# Designing an antibody against a DUF433 protein

The target was a DUF433 domain-containing protein from *Phaeodactylibacter* sp., possibly a single domain of it. Its site was largely helical, mixing exposed leucine and isoleucine side chains with an arginine, histidines and several acidic residues.

Target sequence: MVNTLDSRIVVDENITSGKARIADTRITVKAIAIRHELLGHSAEEIASDYGLSLADIYTALAYYYTYKGEIEASIKEEEVLVQKLKKEIPSKLK

Starting antibody Fv: VH: QVQLVESGGGLVKPGGSLRLSCVSSGFTFSKSAMSWVRQAPGGGLEWVANIAKNSNYAYYVDSVKGRFTSSRDNTKNSLFLQLNSLRAEDTGIYYCTRGPTYLENWGQGTLVTVSS VL: DVVLTQSPLSLPVILGQPASISCRSSQSPDDDDGFRYFNWFQQRPGQSPRRLIYKISNRASGVPERFSGSGSGTDFTLEISRVEAEDVGIYYCMQANLLTITFGQGTKVEIK

Predicted starting complex, target first:
């Protein structure tokens, strides 16, 4: 077993409000997931823009798919705070 | 070559509705997030909406929230903007654009006029 | 709420001379989510906007070398080293955040 215990994804309740992030950075899994999945950026472009390795980006995306229910709720929570009285999903808003 | 062609603009009275369309070609539409940007007559650019590649998620400027809804049909390379409860201040040219981060490509725009 | 402030709003220029447009963001770099991108757009009279500069200093495809972008933090600049007649139009700075986009007010460039 090599390097599986040295995950580049860290969670600290006192940093980025406990959001999962790349170790030694403030770059969250949420930001990487939004860029890749919602904005259509390639892993290579994301890695270049953040000064991270492709391994970091794919590790963040793997974490995202593992825990995406929690991460997607966090994305919608920011939106829901604005839209809570409407009880709507953004792509289905009236 | 990337092309974005908007349509569906027109003259409408306040409180009315319009549905704008944008047909794309020259890139993989289903892998691209898209944006809507508008420009009032003689005015500047104002961002209106971002929509994710899978249409499950869209974000809007505050002035249009609850009135405008963006959607897409990836099988037809088409982007839509439903404009409801239109106001005079919504008058302008509406552009569809590719890639919210950089706005790589712009259509020619479609004119929406809201007037009594 | 991010605001981009362009200066000047009106820029009369002389052909062959340099021109410079400034853009200031109200958002501190310390307040972003690791996602703040700055771009410049040109809108010639009667045309749609086109991308000129992306990621502060990268020229878009087909953009002449006389255009350059620079800046950091909250202060960004578009420079035209030698103004040509086709450079007349309105120039917009733009900031992309993770979910939202903000434009500056525009700078109208006219030949004297």
């Amino acid at each position: 077993m090599v390097n599986t215990l040295d995950s580049r994804i860290v969670v600290d309740e006192n940093i980025t409000s406990g959001k999962a992030r790349i170790a030694d950075t403030r770059i969250t899994v949420k930001a990487i997931a939004i860029r890749h999945e919602l904005l259509g950026h390639s892993a290579e472009e994301i890695a270049s823009d953040y000064g991270l390795s492709l391994a970091d980006i794919y590790t963040a995306l793997a974490y995202y798919y593992t825990y995406k229910g929690e991460i997607e709720a966090s994305i919608k929570e920011e939106e829901v705070l604005v839209q809570k009285l409407k009880k709507e999903i953004p792509s289905k808003l009236k | 070559q990337v092309q974005l062609v908007e349509s569906g603009g027109g003259l409408v009275k306040p409180g009315g509705s319009l549905r704008l369309s944008c047909v794309s070609s020259g890139f993989t539409f289903s892998k691209s997030a898209m944006s809507w940007v508008r420009q009032a007559p003689g005015g500047g650019l104002e961002w209106v909406a971002n929509i994710a590649k899978n249409s499950n998620y869209a974000y809007y400027v505050d002035s249009v929230k609850g009135r405008f809804t963006s959607s897409r049909d990836n099988t037809k390379n088409s982007l839509f903007l439903q404009l409801n409860s239109l106001r005079a201040e919504d008058t302008g040219i509406y552009y569809c654009t590719r890639g919210p981060t950089y706005l790589e490509n712009w259509g020619q725009g479609t004119l929406v006029t809201v007037s009594s | 709420d991010v605001v981009l402030t362009q200066s000047p709003l009106s820029l009369p220029v002389i052909l062959g001379q340099p021109a410079s447009i400034s853009c200031r963001s109200s958002q501190s770099p310390d307040d972003d989510d690791g996602f703040r991108y700055f771009n410049w757009f040109q809108q010639r009279p009667g045309q749609s906007p086109r991308r000129l500069i992306y990621k502060i200093s990268n020229r878009a495809s087909g953009v002449p070398e006389r255009f350059s972008g620079s800046g950091s933090g909250t202060d960004f600049t578009l420079e035209i080293s030698r103004v040509e007649a086709e450079d007349v139009g309105i120039y917009y700075c733009m900031q992309a955040n993770l979910l939202t986009i903000t434009f500056g007010q525009g700078t109208k460039v006219e030949i004297k």

Residues were numbered sequentially along each chain, not by an antibody convention. Every structure and outcome below reflects a prediction of the interface rather than a laboratory measurement.

## 1. Heavy-chain lysine 31 to serine

Changing heavy-chain lysine 31 to serine, in CDR-H1, was predicted to stabilize the complex, and this mutant became the current lead. Lysine had only grazed target Gly40, and serine grazed Leu39 and Gly40. Such marginal contacts did not explain the gain.

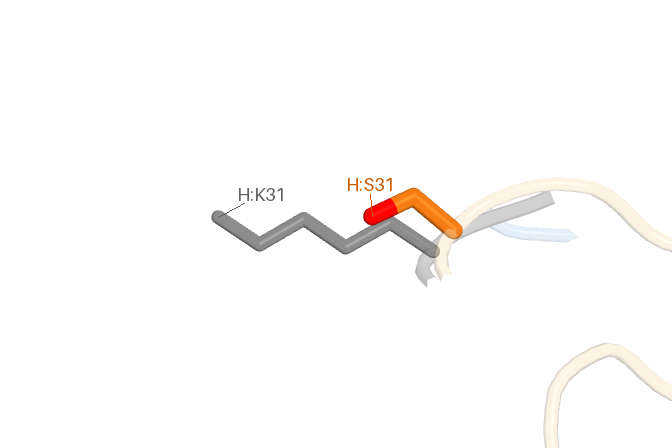
Heavy-chain lysine 31 (gray, old) to serine (orange, new), with no target residue (otherwise blue) close enough to draw. Dashes in these pictures mark polar contacts in a single prediction; the text goes by what most predictions agree on, which may be fewer bonds.

## 2. Heavy-chain serine 31 to asparagine

Computed binding stayed about level on changing heavy-chain serine 31 to asparagine, so serine was retained. The pose shifted, but asparagine brushed the same target residues, Leu39 and Gly40. Either small, neutral polar side chain apparently suited this peripheral position.

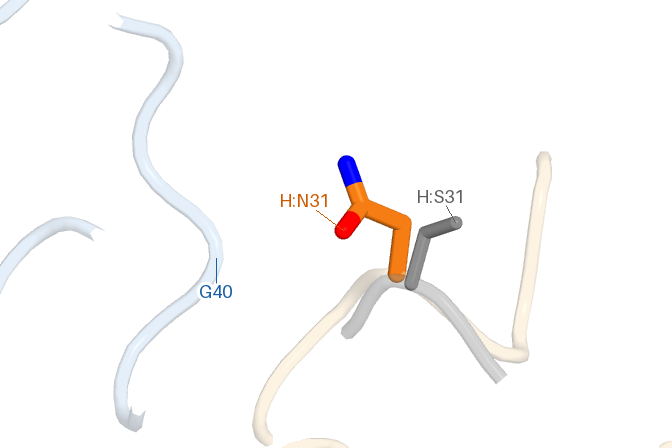
Heavy-chain serine 31 to asparagine, beside target Gly40.

## 3. Heavy-chain proline 100 to leucine

The edit of heavy-chain proline 100 to leucine, in CDR-H3, ranked far worse and was discarded. Proline had rested against target Leu39, whereas the mutant could not be placed on the target with confidence. Leucine may have been too bulky, although no reliable structure was available to show this.

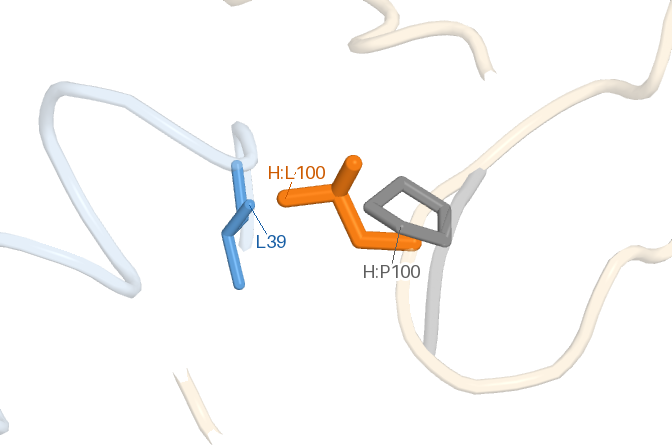
Heavy-chain proline 100 to leucine, overlaid on the earlier pose beside target Leu39.

## 4. Heavy-chain tyrosine 57 to phenylalanine and proline 100 to alanine

A mutant combining heavy-chain tyrosine 57 to phenylalanine with proline 100 to alanine outperformed the current lead in silico and replaced it. In CDR-H2, Tyr57 had lain against target Leu38 and hydrogen-bonded to Glu72; phenylalanine, lacking the hydroxyl, packed against both. Alanine kept only a faint contact with target Leu39.

Elsewhere, heavy-chain Asp62 gained a hydrogen bond to target Gln83, and light-chain Asp1 and Lys55 formed salt bridges with target Lys86 and Glu45, respectively. This comparison could not apportion credit between the edits.

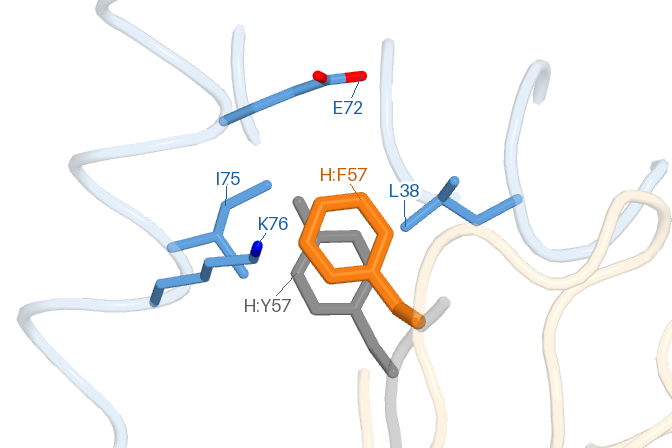
Heavy-chain tyrosine 57 to phenylalanine, among target Leu38, Glu72, Ile75 and Lys76.

## 5. Light-chain isoleucine 101 to valine

Computed binding went up with light-chain isoleucine 101 to valine, and the edit was kept. Neither side chain at this CDR-L3 position made a persistent target contact, but the pose shifted.

Heavy-chain Lys53 exchanged a backbone hydrogen bond with target Leu38 for a salt bridge with Glu37. Heavy-chain Asn56 gained a hydrogen bond to target Glu72, and heavy-chain Ala100 settled against target Leu39. Meanwhile, heavy-chain Asp62 and Lys65 lost their polar links to target Gln83 and Glu79. The smaller side chain probably acted indirectly, by adjusting how the antibody sat.

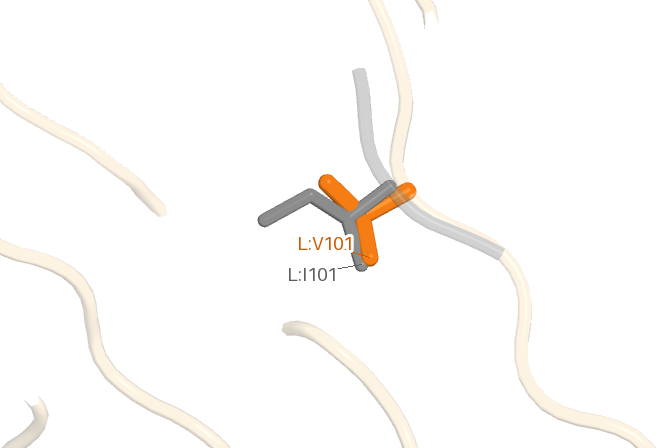
Light-chain isoleucine 101 to valine, with the old binder overlaid on the new pose and no target residue near enough to draw.

## 6. Light-chain aspartate 31 to glutamate and glycine 34 to aspartate

Together, light-chain aspartate 31 to glutamate and glycine 34 to aspartate were predicted to destabilize the complex greatly, and neither was kept. These CDR-L1 positions had no lasting target contact before or after. Nevertheless, heavy-chain Lys53 lost its salt bridge with target Glu37, and heavy-chain Phe57 and Tyr59 lost packing against target Lys76 and Glu79. Added charge or the loss of a flexible glycine may have disturbed the loop.

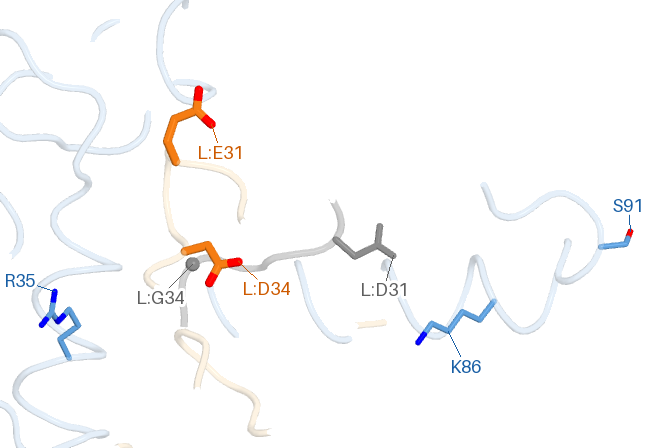
Light-chain aspartate 31 to glutamate and glycine 34 to aspartate, with target Arg35, Lys86 and Ser91.

## 7. Heavy-chain threonine 101 to leucine

Changing heavy-chain threonine 101 to leucine gave a mutant that was inferior by the score, so threonine stayed. This CDR-H3 threonine had both packed against and hydrogen-bonded to target His41. Leucine spread across target Arg35, Leu39 and His41 but could not supply that bond.

The pose shifted, bringing new backbone hydrogen bonds to target Leu38 and Leu39 while breaking the polar links to Glu37 and Glu72. Broader nonpolar contact seemed a poor substitute for a well-placed hydroxyl.

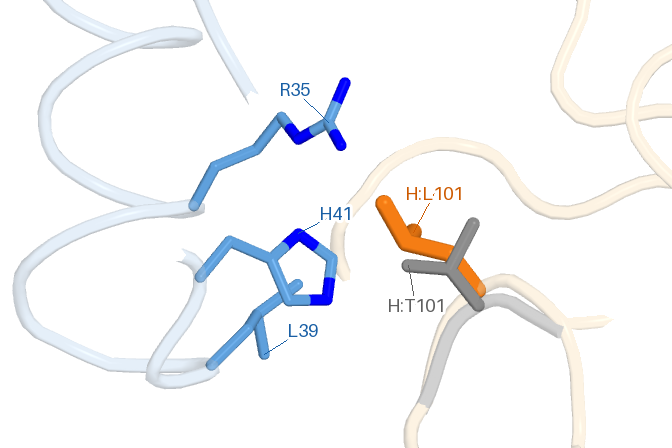
Heavy-chain threonine 101 to leucine near target Arg35, Leu39 and His41, with the old binder overlaid on the new pose.

## 8. Light-chain aspartate 32 to serine and isoleucine 56 to valine

The pairing of light-chain aspartate 32 to serine (CDR-L1) and isoleucine 56 to valine (CDR-L2) underperformed in silico and was dropped. Neither position consistently touched the target in either design. Heavy-chain Tyr59 gained contact with target Leu38, but heavy-chain Lys53 lost its salt bridge with target Glu37. The effect appeared indirect and could not be assigned to one edit.

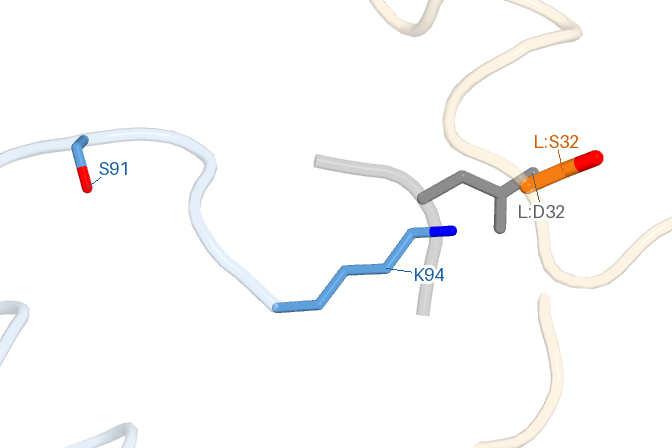
Light-chain aspartate 32 to serine, with target Ser91 and Lys94.

## 9. Light-chain glycine 34 to tryptophan and phenylalanine 35 to aspartate

With light-chain glycine 34 to tryptophan and phenylalanine 35 to aspartate, computed binding went down, and the current lead stood. Tryptophan, like glycine, found no stable partner. The phenylalanine ring had covered target Ile34 and Arg35, whereas aspartate formed a salt bridge with that arginine.

In the shifted pose, heavy-chain Thr101 gained a hydrogen bond to target Arg35, but links to target Glu37 and Glu72 were lost. The charge pair may not have repaid the lost ring packing, though replacing glycine could also have been responsible.

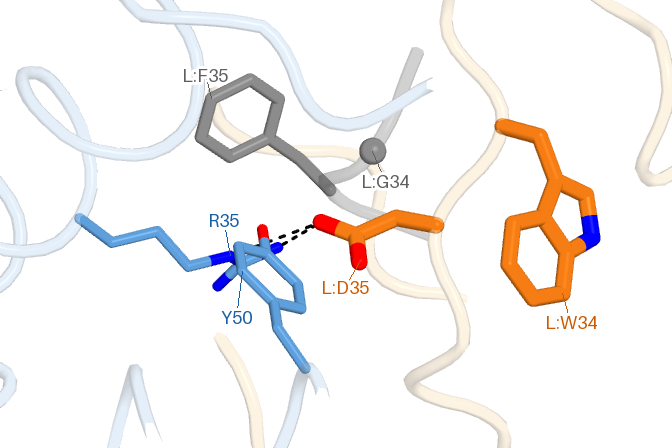
Light-chain glycine 34 to tryptophan and phenylalanine 35 to aspartate near target Arg35 and Tyr50, with the old binder overlaid on the new pose.

## 10. Light-chain tyrosine 37 to asparagine and leucine 99 to serine

The mutant carrying light-chain tyrosine 37 to asparagine and leucine 99 to serine ranked about the same and was not adopted. In CDR-L1, Tyr37 had hydrogen-bonded to target Arg35 and leaned on His41; in CDR-L3, Leu99 had lain against target Glu79 and Val82. Neither replacement held a target contact. New packing may have compensated, since light-chain Phe35 reached target His41 and light-chain Leu98 reached target Leu38 and Leu39.

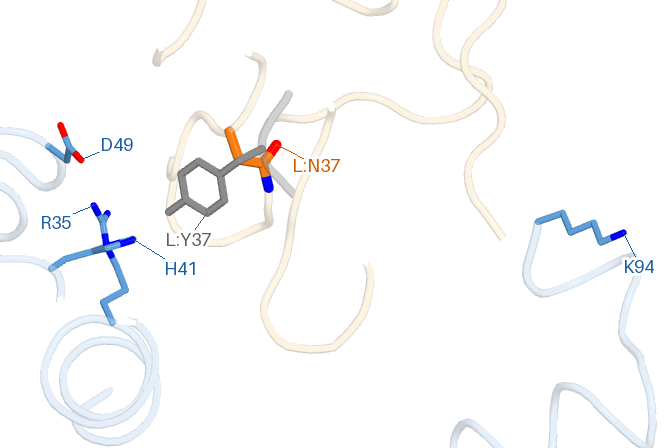
Light-chain tyrosine 37 to asparagine, with target Arg35, His41, Asp49 and Lys94.

## 11. Light-chain leucine 99 to tyrosine

Light-chain leucine 99 to tyrosine was superior by the score and joined the current lead. Leucine had contacted target Glu79 and Val82, while tyrosine contacted only Glu79. A ring with a polar tip may suit this acidic surface better than leucine, but the contacts alone did not account for the improvement.

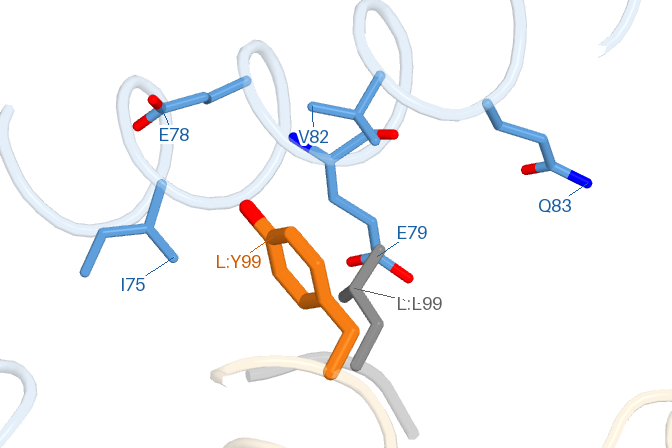
Light-chain leucine 99 to tyrosine, with target Ile75, Glu78, Glu79, Val82 and Gln83.

## 12. Heavy-chain phenylalanine 57 to tyrosine

Reverting heavy-chain phenylalanine 57 to tyrosine sent computed binding sharply down, so phenylalanine remained. Both rings met target Leu38, Glu72 and Ile75, but tyrosine lost Lys76. Some contacts formed elsewhere, yet the salt bridge to target Glu37 disappeared, as did packing of heavy-chain Tyr102 on target His41 and of light-chain Phe35 on target Ala31.

This mutant isolated the hydroxyl as costly in the current background, perhaps because accommodating it displaced the ring and its neighbours.

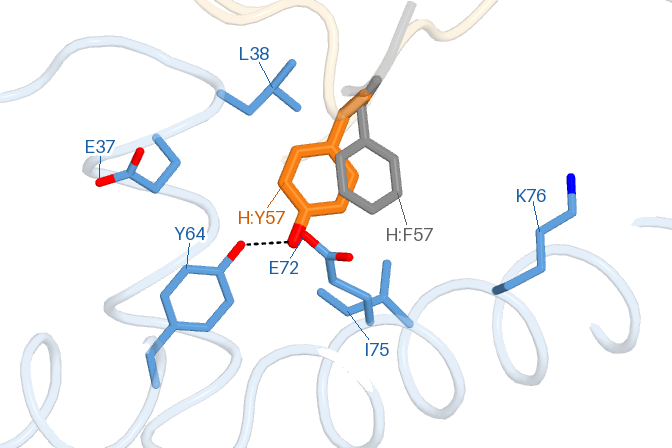
Heavy-chain phenylalanine 57 to tyrosine, among target Glu37, Leu38, Tyr64, Glu72, Ile75 and Lys76.

## 13. Light-chain tyrosine 37 to arginine

Changing light-chain tyrosine 37 to arginine was predicted to destabilize the complex severely, and the edit was rejected. Tyrosine's contacts with target Arg35 and His41 gave way, in a different pose, to a salt bridge with Asp49 and a close approach to the positively charged Arg35. Because asparagine had been tolerated here in a double mutant, charge repulsion was a likelier cause than the loss of tyrosine itself.

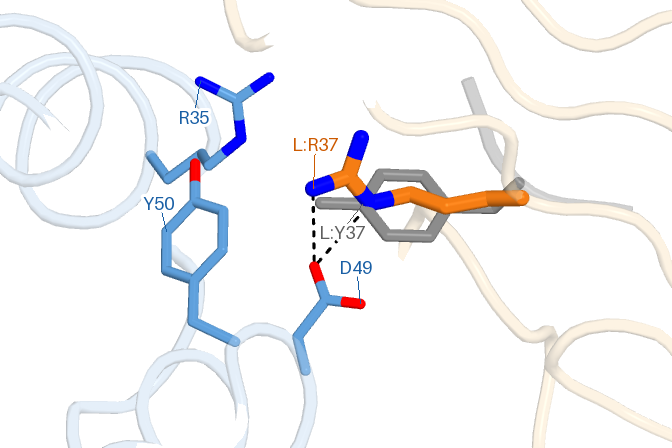
Light-chain tyrosine 37 to arginine near target Arg35, Asp49 and Tyr50, with the old binder overlaid on the new pose.

## 14. Light-chain leucine 98 to valine

Light-chain leucine 98 to valine left the ranking essentially unchanged, and leucine was kept. Both side chains reached from CDR-L3 to target Ile34, suggesting that either aliphatic residue could supply this hydrophobic contact.

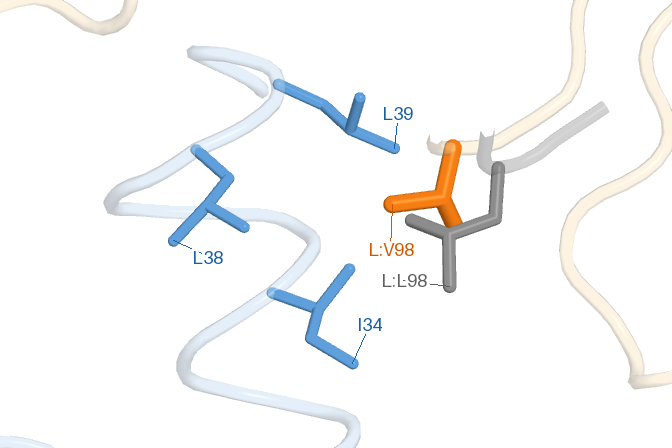
Light-chain leucine 98 to valine, with target Ile34, Leu38 and Leu39.

## 15. Light-chain phenylalanine 35 to methionine

The edit of light-chain phenylalanine 35 to methionine ranked worse and was set aside. In the current lead, the ring spanned target Ala31, Ile34 and Arg35, whereas methionine retained only Arg35. Consistent with the earlier aspartate mutant, a broad, rigid ring appeared to cover this helix face best.

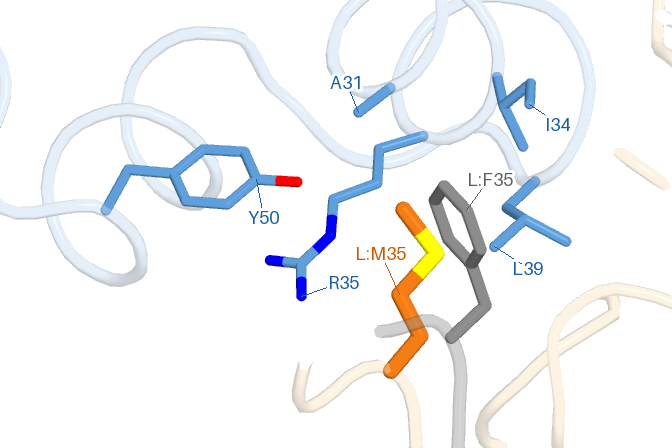
Light-chain phenylalanine 35 to methionine, with target Ala31, Ile34, Arg35, Leu39 and Tyr50.

## The final design and the target's preferences

Mutant 11 was the best design, ranking far better than the start with a confidently predicted interface. Its heavy-chain edits were lysine 31 to serine, tyrosine 57 to phenylalanine and proline 100 to alanine. Its light-chain edits were leucine 99 to tyrosine and isoleucine 101 to valine.

Final sequence: VH: QVQLVESGGGLVKPGGSLRLSCVSSGFTFSSSAMSWVRQAPGGGLEWVANIAKNSNFAYYVDSVKGRFTSSRDNTKNSLFLQLNSLRAEDTGIYYCTRGATYLENWGQGTLVTVSS VL: DVVLTQSPLSLPVILGQPASISCRSSQSPDDDDGFRYFNWFQQRPGQSPRRLIYKISNRASGVPERFSGSGSGTDFTLEISRVEAEDVGIYYCMQANLYTVTFGQGTKVEIK

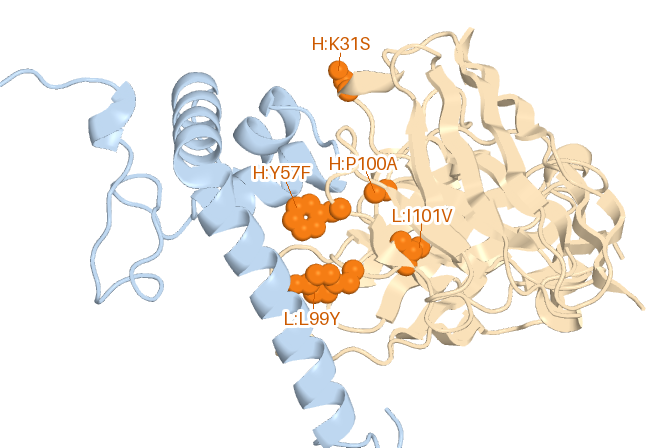
The final complex, with the target pale blue, the binder pale orange and side chains differing from the start as orange spheres.

The predictions favored nonpolar cover for the target's hydrophobic patch: heavy-chain Phe57 over target Leu38 and Ile75, light-chain Phe35 over target Ala31, Ile34 and Arg35, and leucine or valine at light-chain 98. Compact heavy-chain alanines at 33, 52 and 100 fitted against target Leu38 and Leu39.

Around this patch, they favored matched polar partners. Heavy-chain Thr101, Tyr102 and Asn56 hydrogen-bonded to target His41, Glu45 and Glu72, respectively. Light-chain Lys55 paired with target Glu45 and Asp49, and heavy-chain Lys53 with target Glu37, a bridge missing from several poorer mutants. Of these binder positions, only Thr101 was tested directly. Also preferred were light-chain Tyr99 against target Glu79, a small neutral residue at heavy-chain 31, and valine at light-chain 101.

The predictions disfavored tyrosine at heavy-chain 57, leucine at heavy-chain 100 or 101, loss of the ring at light-chain 35, and positive charge at light-chain 37 beside target Arg35. They also suggested caution at light-chain 31, 32 and 34, where every paired edit lowered computed binding although these positions held no steady contact with the target.